# Reading a Nanobody Interface, Mutation by Mutation

The most distinctive residue at this binding site is a tryptophan on one of the target's helices. Near it are two arginines, a phenylalanine and a loop rich in alanine and proline that leads into a strand. The target is an antibiotic biosynthesis monooxygenase from Alphaproteobacteria. The binder is a nanobody, which meets it through three loops: CDR1, CDR2 and CDR3.

Every structure and every binding outcome below is computed by a prediction model, not measured.

Target sequence: MILERALITVKPGQAEAFKAAFALARPHIEGSKGCRKVEMRPGIENPEDFLLLVWWDMLEDHTVGFRQSDAFTQWRAILGPLFAAPPAVVHHEEPL

Starting nanobody sequence: DVQLVESGGGLVQAGGSLRVSCAASGRTSLIYVMGWFRQAPGKEREFVAAIDYYYDNAYYADSVKGRFTISRDSAKNTVYLQMNSLKPEDTAVYYCAAILLGEYSGELTDKDFKYWGQGTQVTVSS

In silico complex, binder last:
């Protein structure tokens, strides 16, 4: 199991719109093969920054499976217009 | 690895238009962001435009907004920079650059792009 971590900055004034959009987008990623858990955390210091955490069985479930899926097409159509910059995406192994 | 090759540079009159292209080959499925940078003689290389491959959002330096458009053709693994209303200060070597998934730190500076083309010269005459 691996952790996807995405740092997301939304367009100015769009934090509440993003929270609402995530509620619509969430089922698409949660229903994806290998997806175990999804968390979206609003930033404290900068409320227009968001932390997305996704637990995947395997890296390729995210980088190949989800990215090439109809679920991703829906996910990006809902959330993509709200991004001020590309999300900064990295992956982490299991906890020590 | 990813290899990047620019083409389409040349000489153009001020007020004119030019389109440069960047063809990507190799591990193109991992490309996350493609960008254009430029370097004028005696100046630092500067960001011009970028397009993310996940969300197809485009990002521009303030100096080129409204004049330049970045786009891509995923079937050809090619990114384009359409440059309109060109000015003498747009004269530079234009470089194509790429960031792969997992390598993007949240900034669009030249230090954040790992893969670079050889550049194509654009000269705008007054």
């Amino acid at each position: 199991m691996i952790l996807e971590r995405a740092l997301i900055t939304v367009k100015p004034g769009q934090a509440e719109a993003f929270k609402a959009a995530f509620a619509l987008a969430r089922p698409h990623i949660e229903g994806s093969k290998g997806c175990r858990k999804v968390e979206m955390r609003p930033g404290i210091e900068n409320p227009e920054d968001f932390l997305l955490l996704v637990w995947w069985d395997m890296l390729e479930d995210h980088t190949v499976g989800f990215r090439q899926s109809d679920a991703f097409t829906q996910w990006r159509a809902i959330l993509g217009p709200l991004f001020a910059a590309p999300p900064a995406v990295v992956h982490h192994e299991e906890p020590l | 690895d990813v290899q990047l090759v620019e083409s389409g540079g040349g000489l153009v009159q001020a007020g004119g238009s030019l389109r440069v292209s960047c063809a990507a080959s190799g591990r193109t499925s991992l490309i996350y962001v493609m960008g254009w940078f430029r370097q004028a003689p005696g100046k630092e290389r500067e960001f011009v435009a970028a397009i993310d491959y996940y969300y197809d959002n485009a990002y521009y330096a303030d100096s080129v907004k409204g004049r330049f458009t970045i786009s891509r053709d995923s079937a050809k693994n090619t990114v384009y920079l359409q440059m309109n209303s060109l000015k003498p200060e747009d004269t530079a070597v234009y470089y194509c650059a790429a960031i792969l998934l997992g390598e993007y730190s949240g900034e669009l500076t030249d230090k954040d792009f790992k893969y670079w083309g050889q550049g194509t010269q654009v000269t705008v005459s007054s």

Residues are numbered sequentially along each chain. In the starting model, the binder's Tyr55 covers the target's Trp75, its Asp56 pairs with Arg76, and its Tyr104 lies on Pro86, Pro87 and Ala88. Each mutant is compared with the template, meaning the best design so far.

## 1. Aspartate 52 to tyrosine, tyrosine 55 to phenylalanine

In CDR2 of the starting design, Asp52 rests against the target's Pro86. Tyr55 hydrogen-bonds to Trp75 and lies across Trp75, Arg76, Gly80, Phe83 and Pro87. Does binding get better or worse with the mutant that carries aspartate 52 to tyrosine and tyrosine 55 to phenylalanine?

Worse, most likely, and by a wide margin. The model settles on no reliable placement for either new side chain, so there are no new contacts to read. Phenylalanine lacks the hydroxyl that tyrosine can use to bond to Trp75, which may contribute, but the two mutations are not separated. The starting design remains the template.

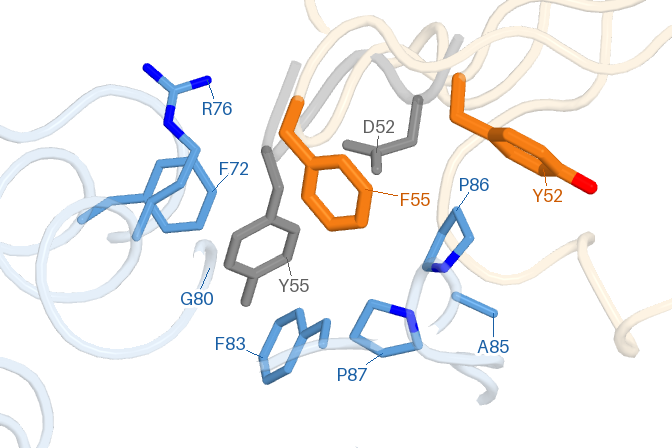
Aspartate 52 to tyrosine and tyrosine 55 to phenylalanine, with the old side chains gray, the new ones orange, and the target's Phe72, Arg76, Gly80, Phe83, Ala85, Pro86 and Pro87 blue. Here and below, any dashes link polar atoms that lie close in one sampled model; the text counts only contacts that most of the models share.

## 2. Tyrosine 104 to lysine

The binder's Tyr104, in CDR3, lies against the target's Pro86, Pro87 and Ala88. Does tyrosine 104 to lysine reduce the binder's affinity?

Yes, it is predicted to reduce it. Lys104 finds no lasting contact, and although the binder's Leu108 now reaches Pro86, that does not make up the difference. A charged chain probably suits this nonpolar surface less well than an aromatic ring. The template is unchanged.

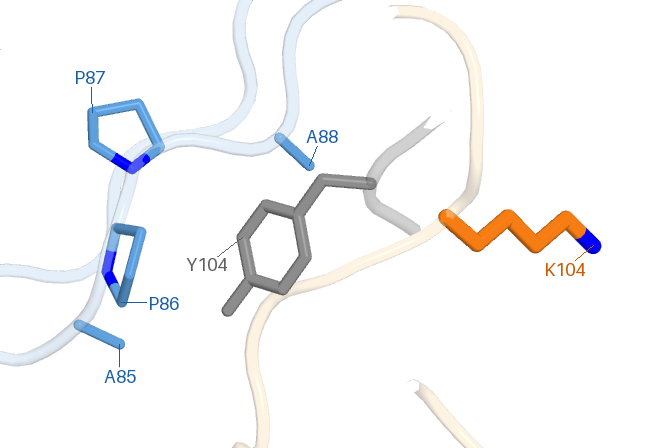
Tyrosine 104 to lysine, with the target's Ala85, Pro86, Pro87 and Ala88.

## 3. Tyrosine 53 to histidine

Tyr53, in the binder's CDR2, only grazes the target's Arg67 and Arg76. How does tyrosine 53 to histidine affect the favourability of binding?

It goes up, by prediction. The backbone of His53 now hydrogen-bonds to Arg67. Because the backbone makes this bond, the side chain's part is indirect; perhaps the smaller ring lets the loop settle closer. This mutant becomes the template.

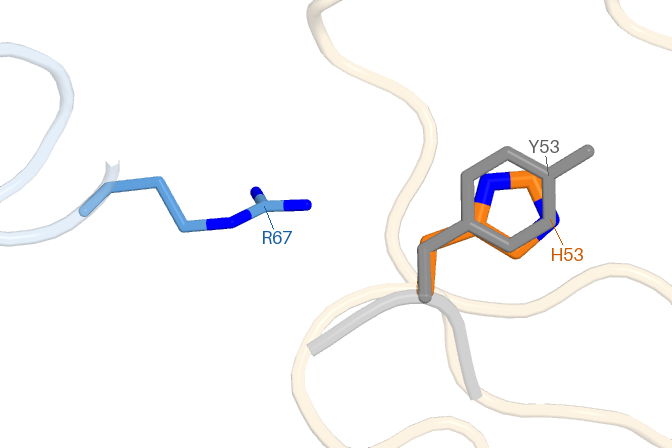
Tyrosine 53 to histidine, with the target's Arg67.

## 4. Tyrosine 54 to phenylalanine

The binder's Tyr54, in CDR2, lies against the target's Arg67 and Phe72, and its backbone hydrogen-bonds to Arg76. Is binding enhanced by tyrosine 54 to phenylalanine?

No, it is predicted to be diminished. Yet Phe54 keeps all of those contacts. The one listed change is that the binder's framework Arg72 no longer sits near the target's Arg67, and parting two positive charges should not hurt. The contacts do not explain this result. The template stays as it was.

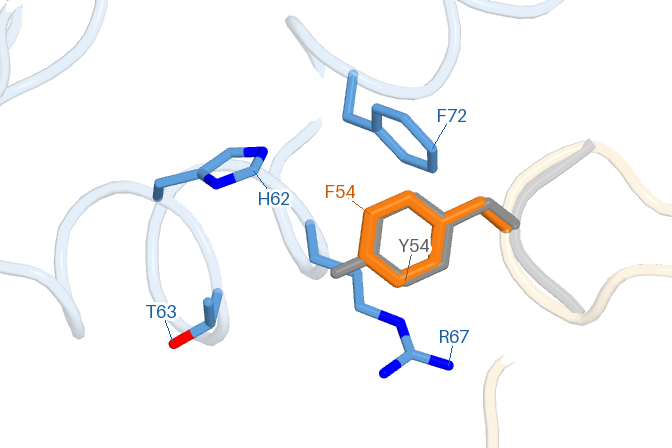
Tyrosine 54 to phenylalanine, with the target's His62, Thr63, Arg67 and Phe72.

## 5. Tyrosine 32 to methionine, aspartate 52 to glutamine

In CDR1, the side chain of the binder's Tyr32 hydrogen-bonds to the backbone of the target's Pro87. Asp52, in CDR2, rests against Pro86. How do tyrosine 32 to methionine and aspartate 52 to glutamine together change binding?

They erode it severely, the model predicts. Neither new side chain is placed reliably. Methionine has no hydroxyl to replace tyrosine's in the bond to Pro87, a plausible part of the loss, but the pair cannot be untangled. The template is kept.

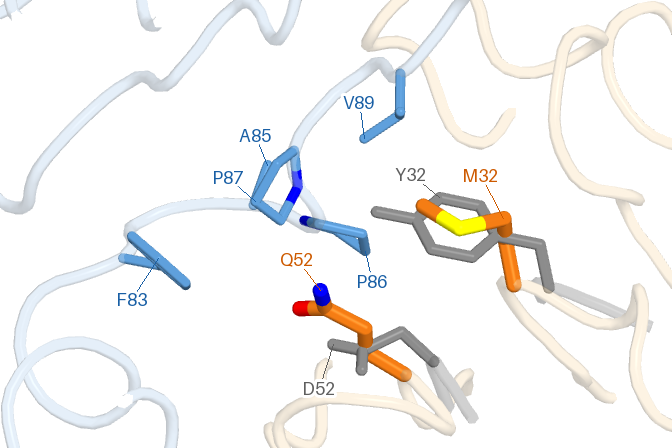
Tyrosine 32 to methionine and aspartate 52 to glutamine, with the target's Phe83, Ala85, Pro86, Pro87 and Val89.

## 6. Leucine 101 to glutamate

Leu101, in the binder's CDR3, touches the target's Thr63 and Val89. Does binding get better or worse with leucine 101 to glutamate?

Most likely neither. Glu101 makes no lasting contact of its own. Elsewhere, the binder's Tyr54 gains a hydrogen bond to Arg67 and Tyr32 comes to rest on Pro86. Against that, His53 loses its backbone bond to Arg67, Asp56 loses its salt bridge with Arg76, and the binder's Arg72 is no longer near Arg67. Gains and losses may roughly cancel. The template does not change.

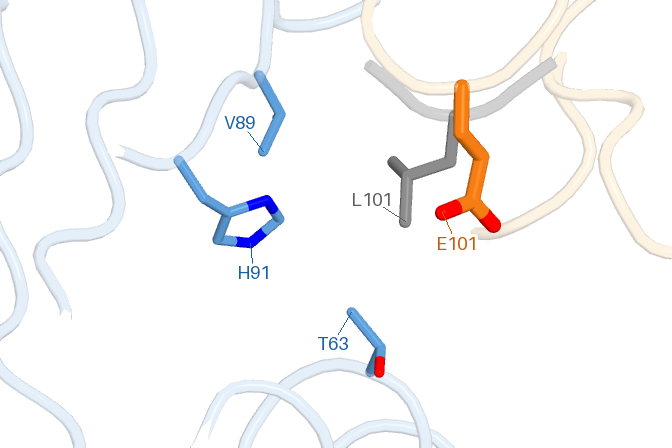
Leucine 101 to glutamate, with the target's Thr63, Val89 and His91.

## 7. Tyrosine 54 to aspartate, tyrosine 55 to glutamate

In the template, the binder's Tyr54 lies on the target's Arg67 and Phe72, with a backbone bond to Arg76. Tyr55 hydrogen-bonds to Trp75 and spans Phe72, Trp75, Arg76, Gly80, Phe83 and Pro87. Do tyrosine 54 to aspartate and tyrosine 55 to glutamate reduce the binder's affinity?

Yes, the predicted reduction is large. Asp54 does form a salt bridge with Arg67, and it keeps Phe72 and the backbone bond. Glu55, however, touches only Arg76, Gly80 and Phe83. Losing the aromatic cover over Trp75 probably outweighs the new charge pair, though the mutations are tested only together. The template stands.

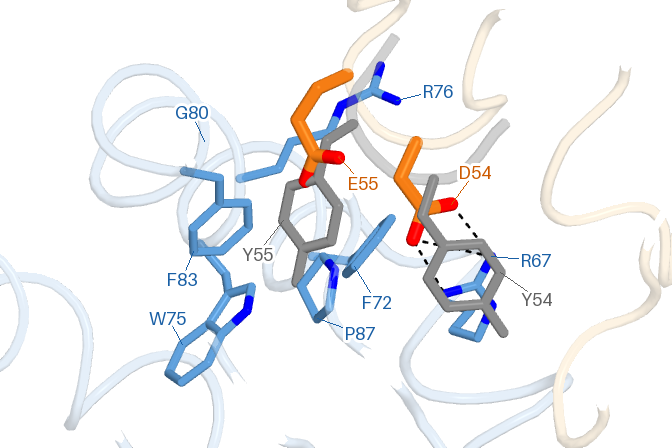
Tyrosine 54 to aspartate and tyrosine 55 to glutamate, with the target's Arg67, Phe72, Trp75, Arg76, Gly80, Phe83 and Pro87.

## 8. Tyrosine 32 to histidine

The side chain of the binder's Tyr32 hydrogen-bonds to the backbone of the target's Pro87. How is the favourability of binding affected by tyrosine 32 to histidine?

It goes down, by prediction. His32 nevertheless keeps that bond and also touches Val89, while the backbone of the binder's Ser29 gains a bond to Arg67. The contacts give no clear reason for the loss. The template is retained.

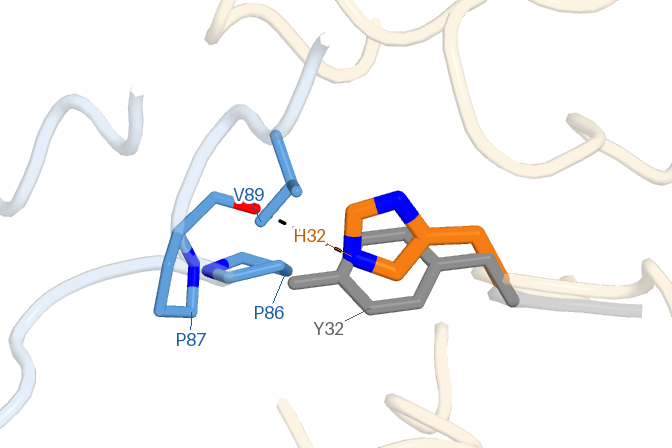
Tyrosine 32 to histidine, with the target's Pro86, Pro87 and Val89.

## 9. Methionine 34 to valine, histidine 53 to tyrosine

Met34, in CDR1, has no lasting contact with the target. His53, in CDR2, hydrogen-bonds through its backbone to the target's Arg67. Is binding enhanced by methionine 34 to valine with histidine 53 to tyrosine?

No, the model expects it to be diminished. Tyr53 merely grazes Arg67 and the backbone bond is gone; Val34 is as uninvolved as Met34. Restoring tyrosine undoes the mutation in section 3, so a loss is consistent with the earlier gain, although the change at 34 leaves some doubt. The template keeps His53.

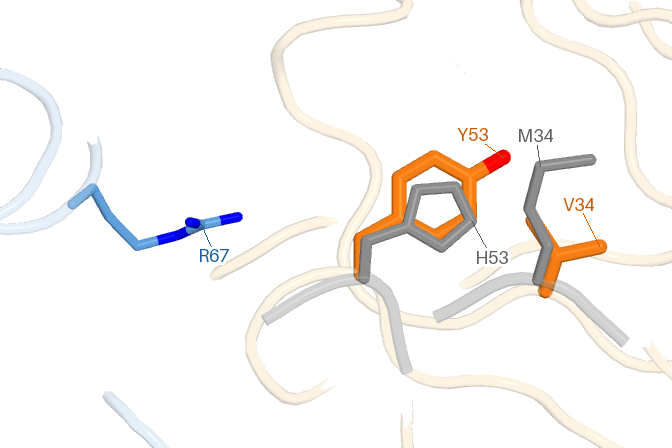
Methionine 34 to valine and histidine 53 to tyrosine, with the target's Arg67.

## 10. Isoleucine 99 to valine, leucine 101 to glutamate

Both positions are in CDR3. Ile99 has no lasting contact with the target, while Leu101 touches the target's Thr63 and Val89. How do isoleucine 99 to valine and leucine 101 to glutamate change binding?

They boost it, by prediction. Glu101 now forms a salt bridge with Arg67, a natural match of opposite charges. The binder's Tyr54 also hydrogen-bonds to Arg67, Tyr32 rests on Pro86, and Tyr59 reaches Phe83, while His53 loses its backbone bond. Glutamate alone made no difference in section 6, so the credit belongs to the pair; valine 99 is never tested alone. This mutant is the new template.

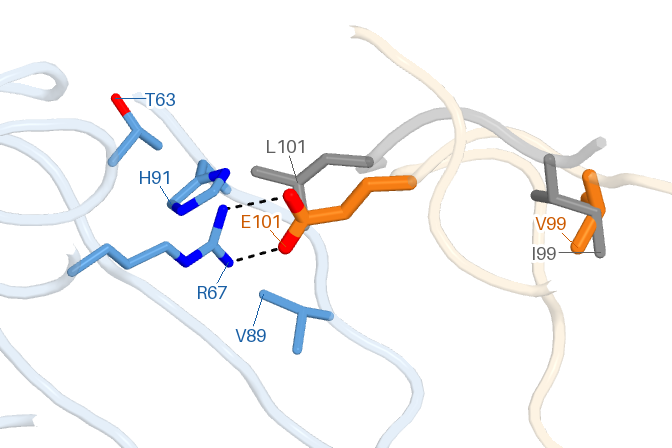
Isoleucine 99 to valine and leucine 101 to glutamate, with the target's Thr63, Arg67, Val89 and His91.

## 11. Tyrosine 54 to histidine, tyrosine 59 to leucine

In CDR2, the binder's Tyr54 hydrogen-bonds to the target's Arg67, lies on Arg67 and Phe72, and bonds through its backbone to Arg76. Tyr59 covers Phe83, Ala84, Ala85 and Pro86. Does binding get better or worse with tyrosine 54 to histidine and tyrosine 59 to leucine?

Worse, most likely. His54 keeps both bonds but leaves Phe72, and Leu59 holds only Ala85. Asn57 and Tyr104 also lose their bonds to the backbones of Gly80 and Pro86. The smaller leucine probably covers too little of the loop, but the mutations come as a pair. The template is unaltered.

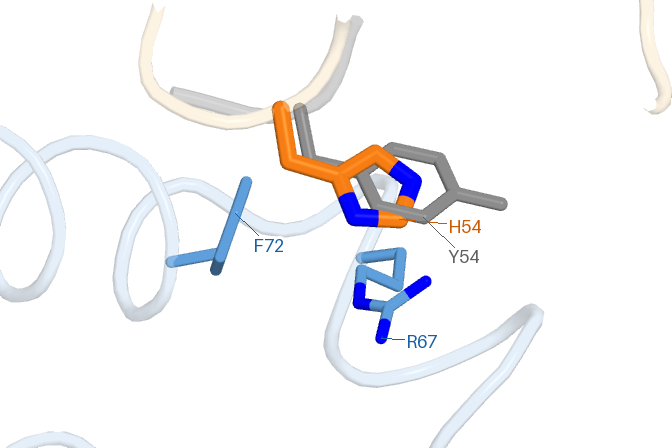
Tyrosine 54 to histidine, with the target's Arg67 and Phe72.

## 12. Tyrosine 32 to histidine

In the current template, the binder's Tyr32 lies against the target's Pro86 and Pro87, and its side chain bonds to Pro87's backbone. Does tyrosine 32 to histidine reduce affinity here?

No, it is predicted to leave it as is. His32 keeps the bond but gives up the contact with the prolines, and Tyr54 moves off Phe72. The same mutation was costly in section 8, so its effect depends on the template, in a way the contacts do not explain. The template keeps Tyr32.

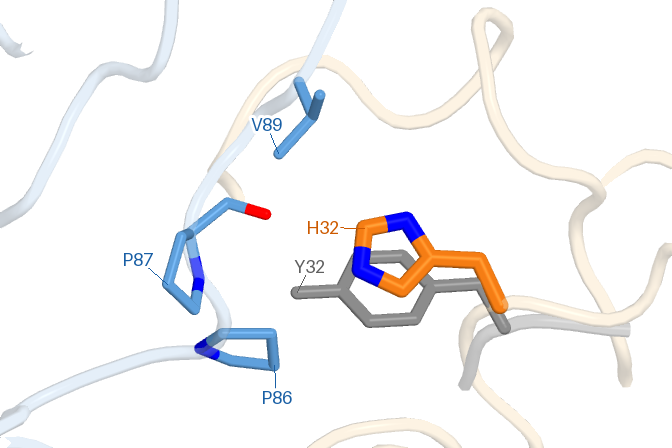
Tyrosine 32 to histidine, with the target's Pro86, Pro87 and Val89.

## 13. Tyrosine 54 to phenylalanine, aspartate 56 to serine

The binder's Tyr54 hydrogen-bonds to the target's Arg67, lies on Arg67 and Phe72, and has a backbone bond to Arg76. Asp56 only brushes Arg76 in this template. How is the favourability of binding affected by tyrosine 54 to phenylalanine and aspartate 56 to serine?

It is unaffected, by prediction. Phe54 loses the side-chain bond and keeps the rest; Ser56 has no lasting contact. Asp56 may have had little to lose here, though opposing effects could also cancel. The template remains.

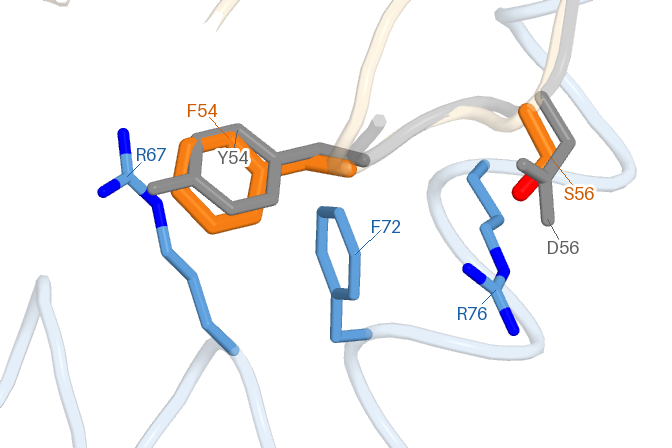
Tyrosine 54 to phenylalanine and aspartate 56 to serine, with the target's Arg67, Phe72 and Arg76.

## 14. Tyrosine 32 to histidine, tyrosine 54 to phenylalanine

The binder's Tyr32 touches the target's Pro86 and Pro87 and bonds to Pro87's backbone. Tyr54 bonds to Arg67, lies on Arg67 and Phe72, and has its backbone bond to Arg76. Is binding enhanced by tyrosine 32 to histidine with tyrosine 54 to phenylalanine?

Yes, it is predicted to be enhanced. His32 keeps its bond, and Phe54 keeps Arg67 and the backbone bond. Otherwise contacts are lost: the prolines, Phe72, and the side-chain bond to Arg67. A shorter contact list does not explain a gain, so the cause stays open. Both mutations enter the template.

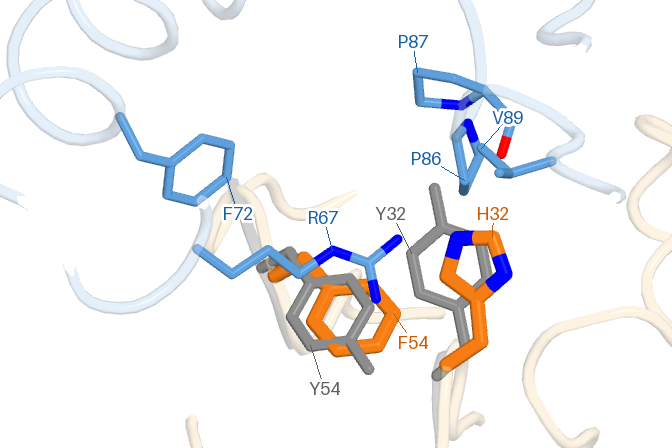
Tyrosine 32 to histidine and tyrosine 54 to phenylalanine, with the target's Arg67, Phe72, Pro86, Pro87 and Val89.

## 15. Glycine 102 to asparagine

The binder's Gly102, in CDR3, forms a backbone-to-backbone hydrogen bond with the target's Val89. How does glycine 102 to asparagine change binding?

It erodes binding, the model predicts. Asn102 makes no lasting contact, and the bond to Val89 is lost. Glycine has no side chain, so the added bulk may keep the backbones apart. The template retains Gly102.

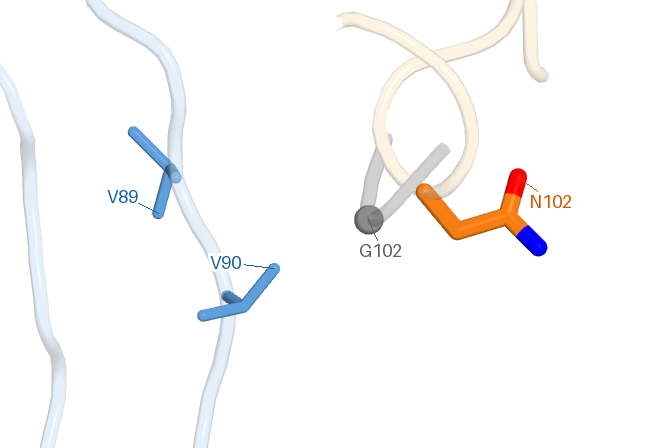
Glycine 102 to asparagine, with the target's Val89 and Val90.

## 16. Glutamate 101 to valine, lysine 114 to serine

In CDR3, the binder's Glu101 forms a salt bridge with the target's Arg67, while Lys114 has no lasting contact. Does binding get better or worse with glutamate 101 to valine and lysine 114 to serine?

Worse, most likely. Val101 only skims Val89, and Ser114 touches nothing. Valine carries no charge to pair with Arg67, the likelier source of the loss, although lysine 114 changes too. The template is untouched.

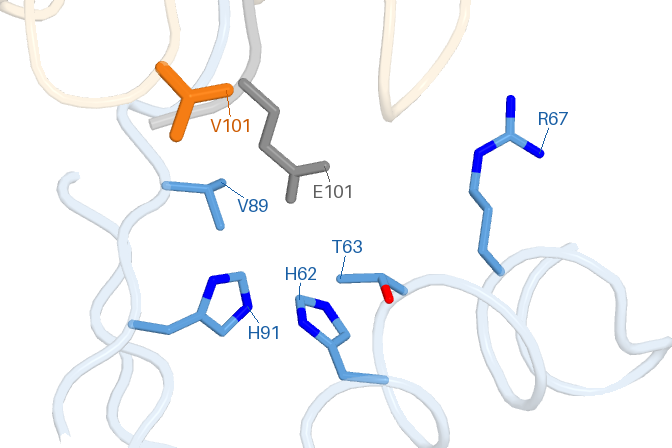
Glutamate 101 to valine, with the target's His62, Thr63, Arg67, Val89 and His91.

## 17. Leucine 30 to arginine

The binder's Leu30, in CDR1, has no lasting contact with the target. Does leucine 30 to arginine reduce affinity?

No, it is predicted to leave it as is. Arg30 makes no lasting contact either, which fits a position outside the working interface. The template keeps leucine.

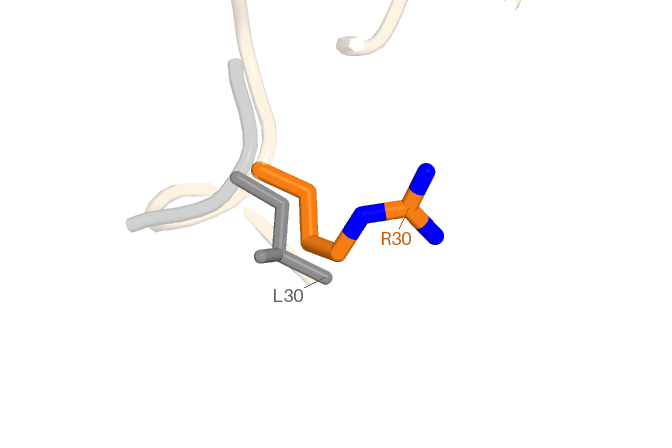
Leucine 30 to arginine, with no target residue close enough to be drawn.

## 18. Phenylalanine 54 to tryptophan, tyrosine 59 to arginine

In CDR2, the binder's Phe54 lies on the target's Arg67, with a backbone bond to Arg76. Tyr59 covers Ala84, Ala85 and Pro86. How is the favourability of binding affected by phenylalanine 54 to tryptophan and tyrosine 59 to arginine?

It goes down sharply, by prediction. Trp54 keeps its contacts and adds Phe72, but Arg59 holds only Ala85. Asp56 loses its salt bridge with Arg76, and Asn57 trades its bond to Gly80's backbone for one to Phe83's. A charged side chain probably suits the alanine and proline surface poorly, though the mutations are not separated. The template holds.

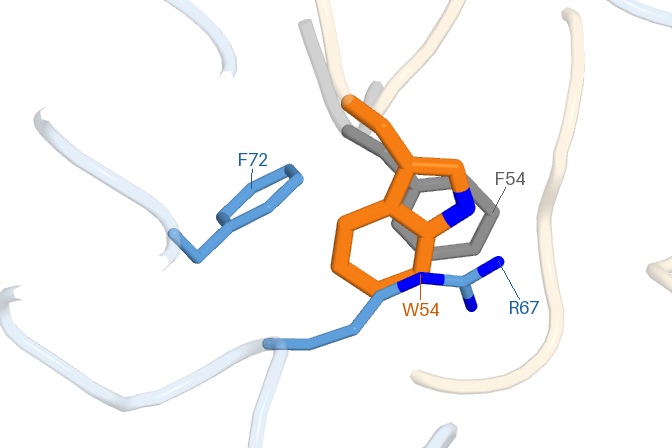
Phenylalanine 54 to tryptophan, with the target's Arg67 and Phe72.

## 19. Phenylalanine 54 to leucine, glycine 102 to tyrosine

The binder's Phe54 lies on the target's Arg67 and bonds through its backbone to Arg76. Gly102 shares a backbone-to-backbone bond with Val89. Is binding enhanced by phenylalanine 54 to leucine with glycine 102 to tyrosine?

No, it is predicted to be diminished. Leu54 keeps its contacts and adds Phe72. Tyr102 only grazes Thr63, Val89 and His91, and the backbone bond is gone, as is the salt bridge between Asp56 and Arg76. Bulk at 102 is again a plausible cause, but leucine 54 may share it. The template is unchanged.

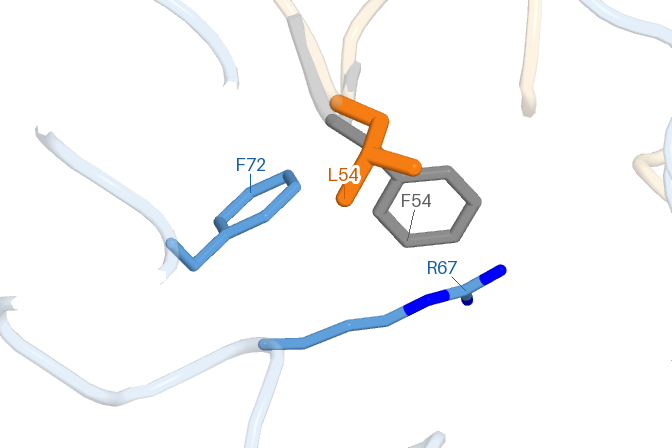
Phenylalanine 54 to leucine, with the target's Arg67 and Phe72.

## The final design

The overall best is the mutant from section 14. It carries histidine 32, histidine 53, phenylalanine 54, valine 99 and glutamate 101, and is predicted to bind far better than the starting design.

Final nanobody sequence: DVQLVESGGGLVQAGGSLRVSCAASGRTSLIHVMGWFRQAPGKEREFVAAIDHFYDNAYYADSVKGRFTISRDSAKNTVYLQMNSLKPEDTAVYYCAAVLEGEYSGELTDKDFKYWGQGTQVTVSS

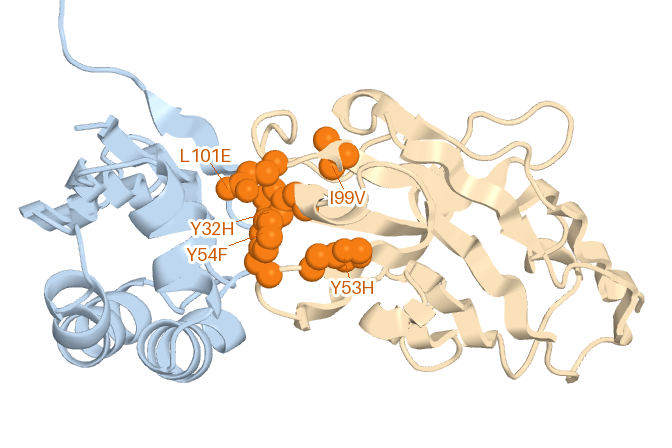
The whole final complex, with the target pale blue, the binder pale orange, and the side chains that differ from the start shown as orange spheres.

## What this target wants from a binder

The predictions favor an aromatic centre in CDR2. Tyr55 should stay, to cover Trp75 and bond to it; both mutants that replace it fall far behind, though each changes another residue too. Tyr59 suits the alanine and proline loop, where leucine and arginine both accompany losses, again in pairs. Tyr104 has clearer support, since lysine there is costly by itself.

Around that centre, the predictions favor acid facing the arginines: glutamate 101 for Arg67, seen to help only alongside valine 99, and Asp56 for Arg76, although serine 56 is tolerated in one pair. Asp52 on Pro86 is best left alone, with the same caution about paired mutations. Gly102 should stay small, to keep its backbone bond to Val89.

Position 32 wants a side chain that can bond to Pro87's backbone; tyrosine and histidine both do, and which is better depends on the template. Histidine is favored at 53. At 54, phenylalanine works in the final design, but its effect also varies with context.

What to avoid is a charged side chain on the proline and alanine surface, bulk at 102, and the loss of the aromatic ring over Trp75.